# Swapping side chains in an antibody against an LRAT domain protein

The target was an LRAT domain-containing protein from Gammaproteobacteria. Its site combined strands, helices and loops into a surface of mixed charged, polar and hydrophobic side chains. The binder was an antibody Fv. All structures and binding outcomes here are predictions from modelled interfaces, not measurements.

Target sequence: MTSLRTIPVGAVVGCEIFQFFEHTGIYIGEGQIVELAGSGLVRSLSFQRFLADRSGAELIFATTPAGEIIGCEIAANRAIEQIYSYQQYDLLRNNCHRFTYACISGDSLPLTSFFDLKEALARYWRFTPNWIHKAP

Starting design: VH: QVQLQESGPGLVAPSQSLSITCTVSGFSLSKYILNWVRQPPGKGLEWLGMINANGTAFYNSALKSRLSISKDNSKSQVFLKMNSLHTDDTARYYCARERPIFIKYWGQGTTLTVSS VL: DIVLTQSPASLSASVGETVTITCRASGNLYDELAWYQQKQGKSPQLLVYSGSKLADGVPSRFSGSGSGTQYSLKINSLQPEDFGSYYCQHNHDDTTTFGGGTKLEIK

The two are predicted to dock like this:
């Protein structure tokens, strides 16, 4: 375990199913992810619940090009402050990827897909992130 | 140091209303979730509700019609109000803070007796 | 709403014994379960979170296990200070539920 990295707070986490990415959120520590759910609830869940009901789903984490998982305490704090708020979920105006990006950047962008999120994060970080699989 | 302290009337007559105050120190109410939990004498813990960092409250569905939770961030206080008291509302009332989701810090609790 | 059912409701044991307390849920908890200890006249204290992780300062003789709908708290080699009541707790979205409790008494 001395060679394994802990997941830093504020990491961007996604759920990957058969090479398709369904949703993203922000890791806040203690095995908890904050996401904007389809119901409109900003909620905290375990890794297992984040993957639930999706056969073959795996966690992925955004990393630097060198493979280091990117943390962001400010993003974690933004996510925590919104737990149990309700937002109108709207694929075009407010979805899980826009929530994720807003936590990281503090700004809103018209994101509709995981591809859009990756491009937005790359522009924000000024490098193209890698994504690694990590078992809970 | 994180501290929470409840204060309330102690004794209230049936059908009247309760107001209990939780005063906190060592953290900002604008950043944490506060829970209310009660425990009747000799019985278990019952969650009453919570108020999130931005001031939205959520309640135990069985008690929702009688409860109101609010806060004043500038005074570091959270308020529990309960209407239409019954004798079976006699309990010790706790406020409690969590981080992340699991409750970690508890006040000492304040006893409410509902009796004529 | 998730319902948590603890068993047994009460338990008598001697110092040095090993005991196990269970918490059953009406639906999958996804390891989102905590255990609390409450000594007589005191506030509850967190023992275990996330099903199996020990809170800071909790002795290693306490352990949590389980998954899905069934979780257990095990106390190895009971000490005098371990007697009291134990509660499981689950938070599902905007709702929190406690189990009914288990009273652990000295035999």

The prefixes H: and L: mark the binder's heavy and light chains, and residues without a prefix belong to the target. Numbering runs sequentially along each chain and follows no antibody scheme.

In the starting model, CDR-H1 and CDR-H2 lay against Glu81, Ile83, Tyr84 and Tyr86. CDR-L1 met Ser46, Gln48 and Arg49, while CDR-L3 reached Leu41, Arg43, Arg49 and Tyr84. Each mutant was made from the working design, the best so far, and compared with it.

## L: tyrosine 49 to arginine and L: histidine 92 to arginine

With arginine at both L:49 and L:92, the binder's predicted hold on the target was about the same. The framework residue L:Tyr49 had packed against Glu30 and hydrogen-bonded to it, and L:Arg49 kept the packing while forming a salt bridge. In CDR-L3, L:His92 had hydrogen-bonded to the target's Arg49, whereas L:Arg92 pressed a like charge against it. A gain and a penalty may have cancelled, or neither may have mattered much. The pair was dropped.

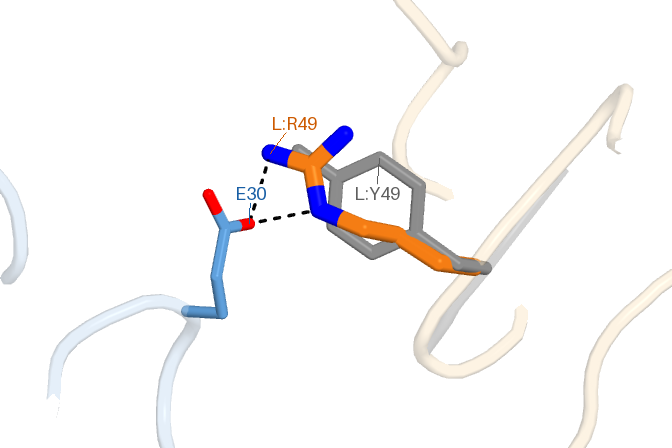
L: tyrosine 49 to arginine beside Glu30, with the old side chain in gray, the new one in orange and target residues in blue. In every panel, a dashed line is a polar contact in that particular model; a bond that most other predictions lack is treated as absent in the text.

## L: glutamate 32 to phenylalanine

The binding outlook for phenylalanine at L:32 was strongly negative in the prediction. L:Glu32, in CDR-L1, had hydrogen-bonded to both the backbone and side chain of Ser46 and formed a salt bridge with Arg49. The mutant could not be placed reliably on the target, so its contacts were unknown. A bulky ring with no charge or polar atoms presumably could not stand in for the carboxylate, and glutamate stayed.

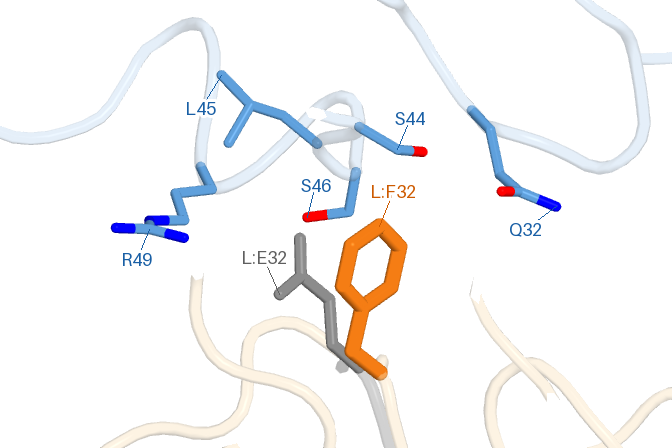
L: glutamate 32 to phenylalanine, shown with Ser44, Leu45, Ser46 and Arg49.

## H: alanine 53 to isoleucine

With isoleucine swapped in at H:53, the binder was expected to bind much like the working design. H:Ala53, in CDR-H2, had rested against Glu81. The larger isoleucine only grazed Ile80 and Glu81, and neighbouring H:Asn52 lost its hydrogen bond to the Ile83 backbone. Extra hydrophobic bulk seemed to find nothing useful to fill, and alanine was retained.

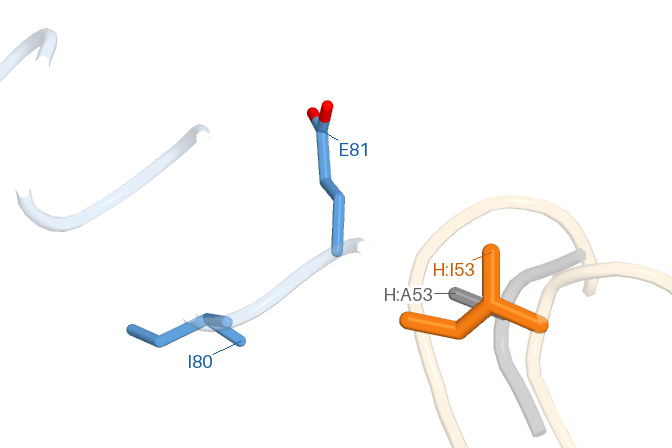
H: alanine 53 to isoleucine near Ile80 and Glu81.

## L: histidine 92 to aspartate

Aspartate at L:92 appeared to have little effect on predicted binding. It replaced histidine's hydrogen bond to Arg49 with a salt bridge, and L:Asp94 gained a hydrogen bond to Tyr86. Meanwhile, H:Asn52 lost its bond to the Ile83 backbone and H:Ala53 left Glu81.

Complementary charge looked attractive, but Arg49 already had acidic partners in L:Glu32 and L:Asp93, so another may have added little. The swap was not kept.

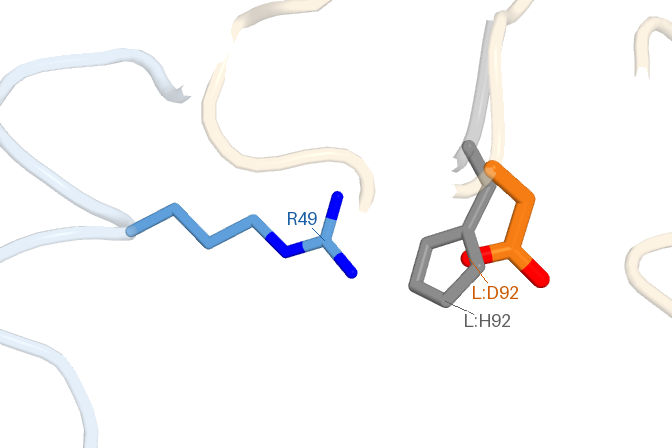
L: histidine 92 to aspartate beside Arg49.

## H: alanine 53 to isoleucine and L: histidine 92 to tyrosine

Isoleucine at H:53 together with tyrosine at L:92 rendered the binder less potent in the model. H:Ile53 lay against Glu81, as alanine had, and L:Tyr92 leaned on Arg49 without histidine's hydrogen bond. H:Asn52 again lost its bond to Ile83, while H:Glu98 gained one to Tyr84.

Isoleucine alone had been neutral, which pointed to the tyrosine or the combination. The earlier mutant with L:Arg92 had also lacked the bond to Arg49 without suffering, so the contacts did not fully explain this decline. Both swaps were discarded.

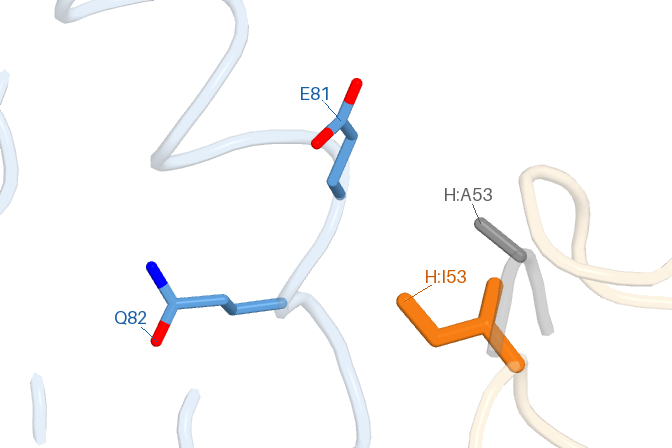
H: alanine 53 to isoleucine, shown with Glu81 and Gln82.

## H: isoleucine 101 to glutamate and L: tyrosine 49 to phenylalanine

Predicted binding strength with glutamate at H:101 and phenylalanine at L:49 seemed level with the working design. H:Ile101, in CDR-H3, had only brushed Gln32, Ser44 and Tyr84, and glutamate settled against Gln32. L:Phe49 still contacted Glu30 but lacked the hydroxyl needed for a hydrogen bond. That bond may have been dispensable, although the other swap could have masked its loss. Neither was carried forward.

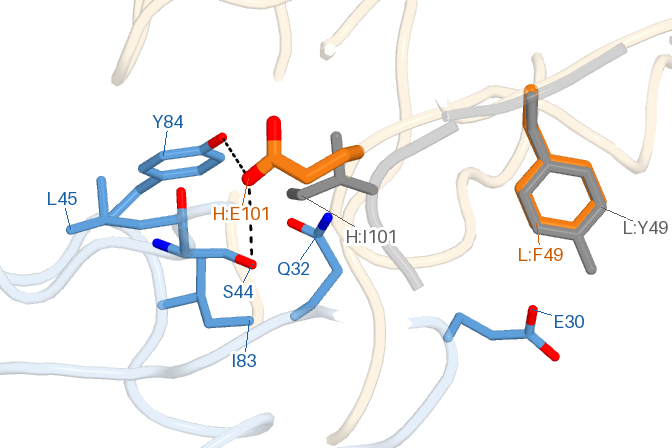
H: isoleucine 101 to glutamate and L: tyrosine 49 to phenylalanine, shown with Glu30, Gln32, Ser44 and Tyr84.

## L: asparagine 91 to glutamate

In the L:Glu91 mutant, the computed hold on the target was essentially unchanged. L:Asn91, in CDR-L3, had hydrogen-bonded to Tyr84, and glutamate did likewise. Both an amide and a carboxylate can accept a bond from a tyrosine hydroxyl, which may explain the tie. Asparagine remained.

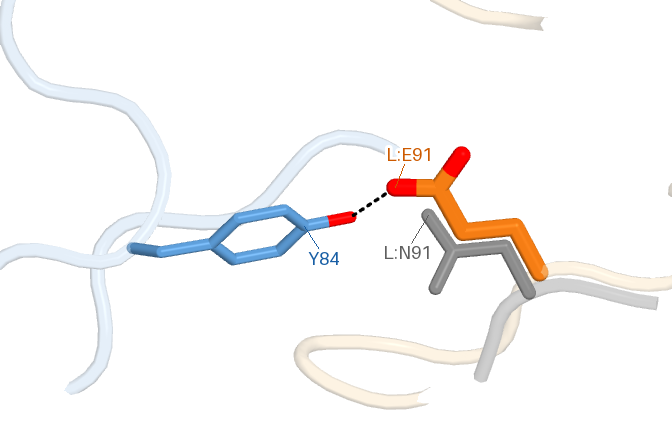
L: asparagine 91 to glutamate next to Tyr84.

## L: glutamate 32 to leucine

For leucine at L:32, the modelled binding outlook was sharply negative. As with phenylalanine, no trustworthy bound arrangement emerged. Leucine is close to glutamate in size, so bulk alone was an unlikely explanation. Losing the polar bonds to Ser46 and the charge pairing with Arg49 fitted both results better. The mutant was rejected.

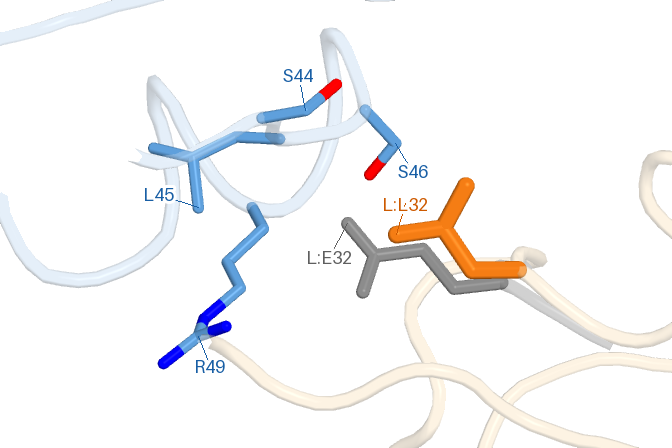
L: glutamate 32 to leucine, shown with Ser44, Leu45, Ser46 and Arg49.

## H: isoleucine 101 to leucine

Swapping in leucine at H:101 gave a binder predicted to be stronger. Where isoleucine had made only glancing contact, leucine nestled against Gln32, Ser44 and Leu45. Elsewhere in CDR-H3, H:Glu98 gained packing and a hydrogen bond with Tyr84, and the H:Pro100 backbone bonded to Gln32. L:Tyr49 gave up its hydrogen bond to Glu30.

Leucine has the same atoms as isoleucine but branches farther from the backbone, and that shape probably let the loop sit closer to the target's strands. This mutant became the working design.

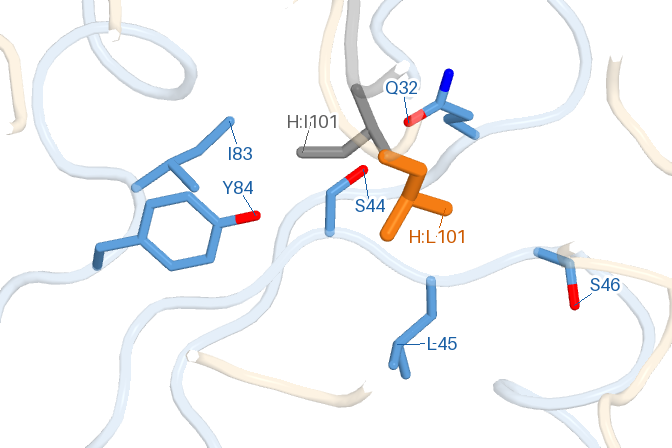
H: isoleucine 101 to leucine, shown with Gln32, Ser44, Leu45 and Tyr84.

## L: asparagine 91 to glutamate, alongside H:Leu101

On the new background, glutamate at L:91 appeared to leave predicted binding where it was. It preserved the hydrogen bond to Tyr84 and added packing there, as did L:Asp94, while H:Arg99 bonded to the Ile28 backbone. However, H:Glu98 lost its contacts with Tyr84. The tyrosine seemed to have traded partners without net benefit, so the swap was left out.

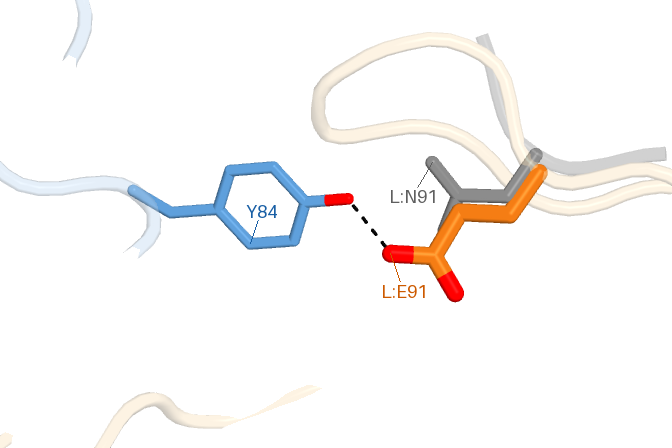
L: asparagine 91 to glutamate in the H:Leu101 design, with Tyr84.

## H: glutamate 98 to glutamine

Glutamine at H:98 rendered the binder neither more nor less potent in the prediction. Glutamate had lain against Tyr84 and hydrogen-bonded to it, whereas glutamine hardly reached it. L:Asp94 picked up contact with the same tyrosine. The bond from H:Glu98 therefore looked optional, perhaps because Tyr84 had other partners. The working design was unchanged.

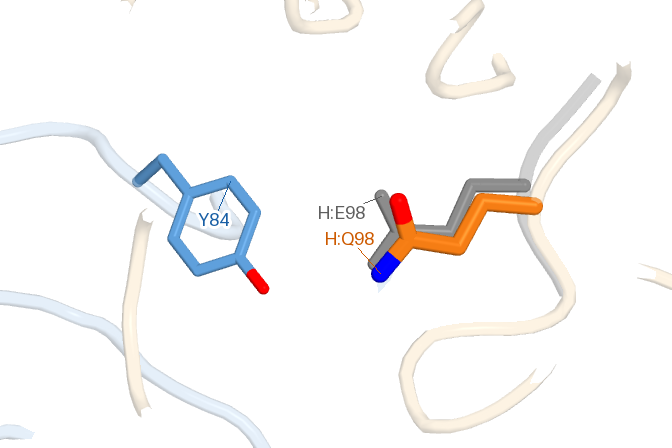
H: glutamate 98 to glutamine near Tyr84.

## H: methionine 50 to isoleucine and L: glutamate 32 to leucine

With isoleucine at H:50 and leucine at L:32, computed binding strength seemed far lower than for the working design. H:Ile50, in CDR-H2, touched Tyr84 as methionine had, and L:Asp94 gained contact there too. L:Leu32 rested on Ser46 but made neither the hydrogen bonds nor the salt bridge of glutamate, and L:His92 also lost its bond to Arg49.

Leucine at L:32 had already been very damaging alone, making it the likely cause, while the effect of H:Ile50 remained unknown. Neither swap was kept.

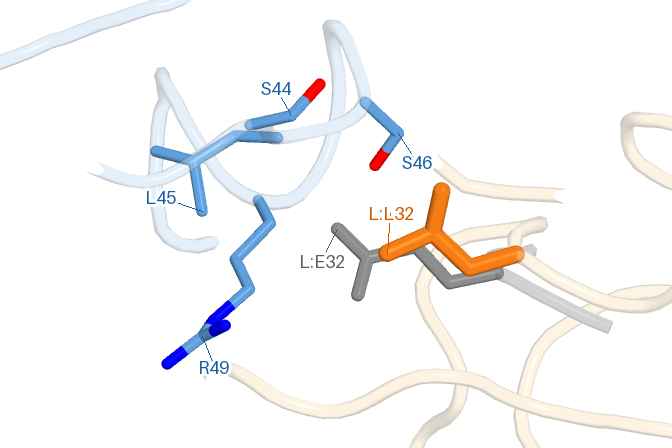
L: glutamate 32 to leucine in the paired mutant, with Ser44, Leu45, Ser46 and Arg49.

## H: arginine 99 to tyrosine

In the H:Tyr99 mutant, the binder's expected hold on the target scarcely differed. H:Arg99, in CDR-H3, had formed a salt bridge with Glu30. Tyrosine kept the packing on Glu30 and hydrogen-bonded to the Ile28 backbone, while L:Tyr49 recovered its bond to Glu30. These neutral contacts may have compensated for the lost charge pair. Arginine stayed.

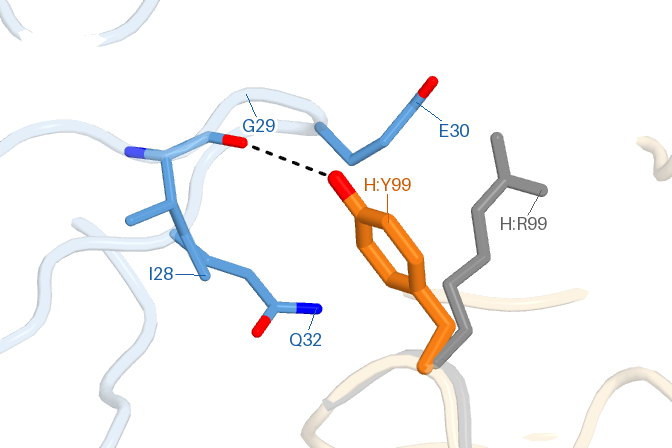
H: arginine 99 to tyrosine, shown with Ile28, Glu30 and Gln32.

## H: phenylalanine 58 to histidine and L: aspartate 94 to alanine

The predicted binding outlook for histidine at H:58 with alanine at L:94 was positive. H:Phe58, in CDR-H2, had lain against Tyr84 and Tyr86. Histidine kept the Tyr86 contact and added a hydrogen bond to the Tyr84 backbone. In CDR-L3, L:Asp94 had bonded to Tyr86, whereas alanine packed against Tyr84.

The surroundings shifted too. H:Asn52 and H:Asn54 gained hydrogen bonds to Ser85, while H:Asn52 lost its bond to the Tyr84 backbone, H:Glu98 lost its bond to Tyr84, and H:Lys31 left Glu81. A polar ring and a small nonpolar neighbour may have fitted this target loop better, but neither was tested alone. Both entered the working design.

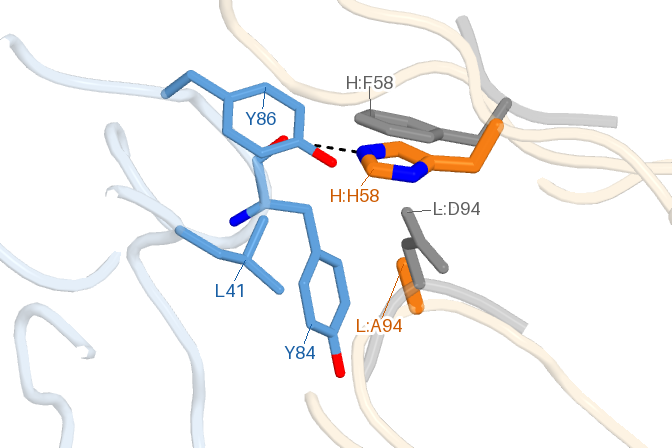
H: phenylalanine 58 to histidine and L: aspartate 94 to alanine, shown with Leu41, Tyr84 and Tyr86.

## L: tyrosine 30 to proline

With proline swapped in at L:30, the binder ended up weaker in the model. L:Tyr30, in CDR-L1, had covered Gln48, Arg49 and Ala52, and its backbone had hydrogen-bonded to Ser46. Proline touched Gln48, Arg49 and Asp53 but lost that bond. Although L:Asp31 gained a bond to Ser46, H:Pro100 slipped from Ile28 and H:Leu101 from Ser44.

Proline is small, rigid and lacks a backbone NH, any of which could have disturbed the fit. Tyrosine was retained.

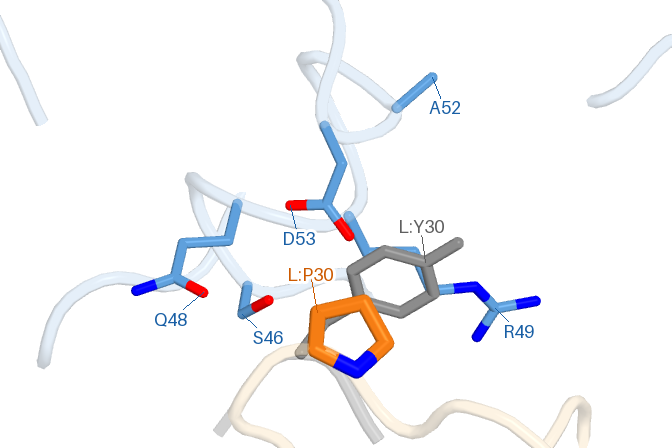
L: tyrosine 30 to proline, shown with Ser46, Gln48, Arg49, Ala52 and Asp53.

## The resulting design

The best design combined H: isoleucine 101 to leucine, H: phenylalanine 58 to histidine and L: aspartate 94 to alanine. It was predicted to bind far better than the starting antibody, and its interface was modelled with confidence.

Final design: VH: QVQLQESGPGLVAPSQSLSITCTVSGFSLSKYILNWVRQPPGKGLEWLGMINANGTAHYNSALKSRLSISKDNSKSQVFLKMNSLHTDDTARYYCARERPLFIKYWGQGTTLTVSS VL: DIVLTQSPASLSASVGETVTITCRASGNLYDELAWYQQKQGKSPQLLVYSGSKLADGVPSRFSGSGSGTQYSLKINSLQPEDFGSYYCQHNHDATTTFGGGTKLEIK

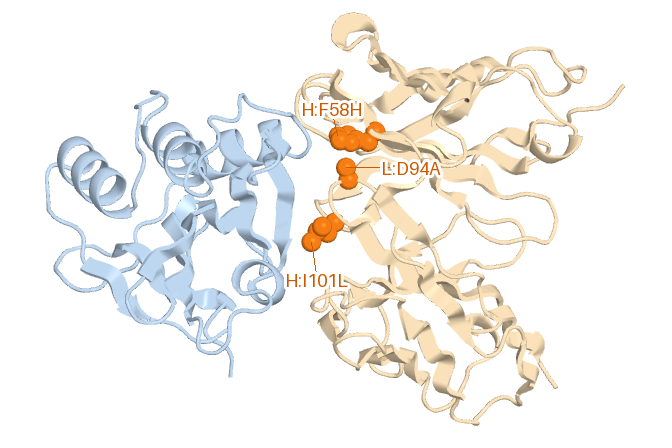
The whole final complex, with the target in pale blue, the binder in pale orange and side chains that differ from the start as orange spheres.

## What this target wants from a binder

The predictions favored a polar, acidic partner for Ser46 and Arg49. Glutamate at L:32 supplied it, and hydrophobic replacements there were the clearest thing to avoid. Nearby, tyrosine was preferred to proline at L:30, and L:Asp93 paired with Arg43 and Arg49, although it was never varied.

Against Gln32 and Ser44, the models favored leucine's shape at H:101. Around Tyr84, Ser85 and Tyr86, they favored a hydrogen-bonding ring at H:58 together with a small nonpolar residue at L:94, supported by H:Asn52 and H:Asn54.

New salt bridges to Glu30 or Arg49 brought no predicted gain in the mutants tried, nor did the swaps at L:91, H:98 and H:99. Extra bulk at H:53 offered nothing and was unfavorable when combined with tyrosine at L:92. Overall, the predictions favored preserving the polar contacts around Ser46 and Arg49 while refining the fit against the target's strands and its Tyr84 loop.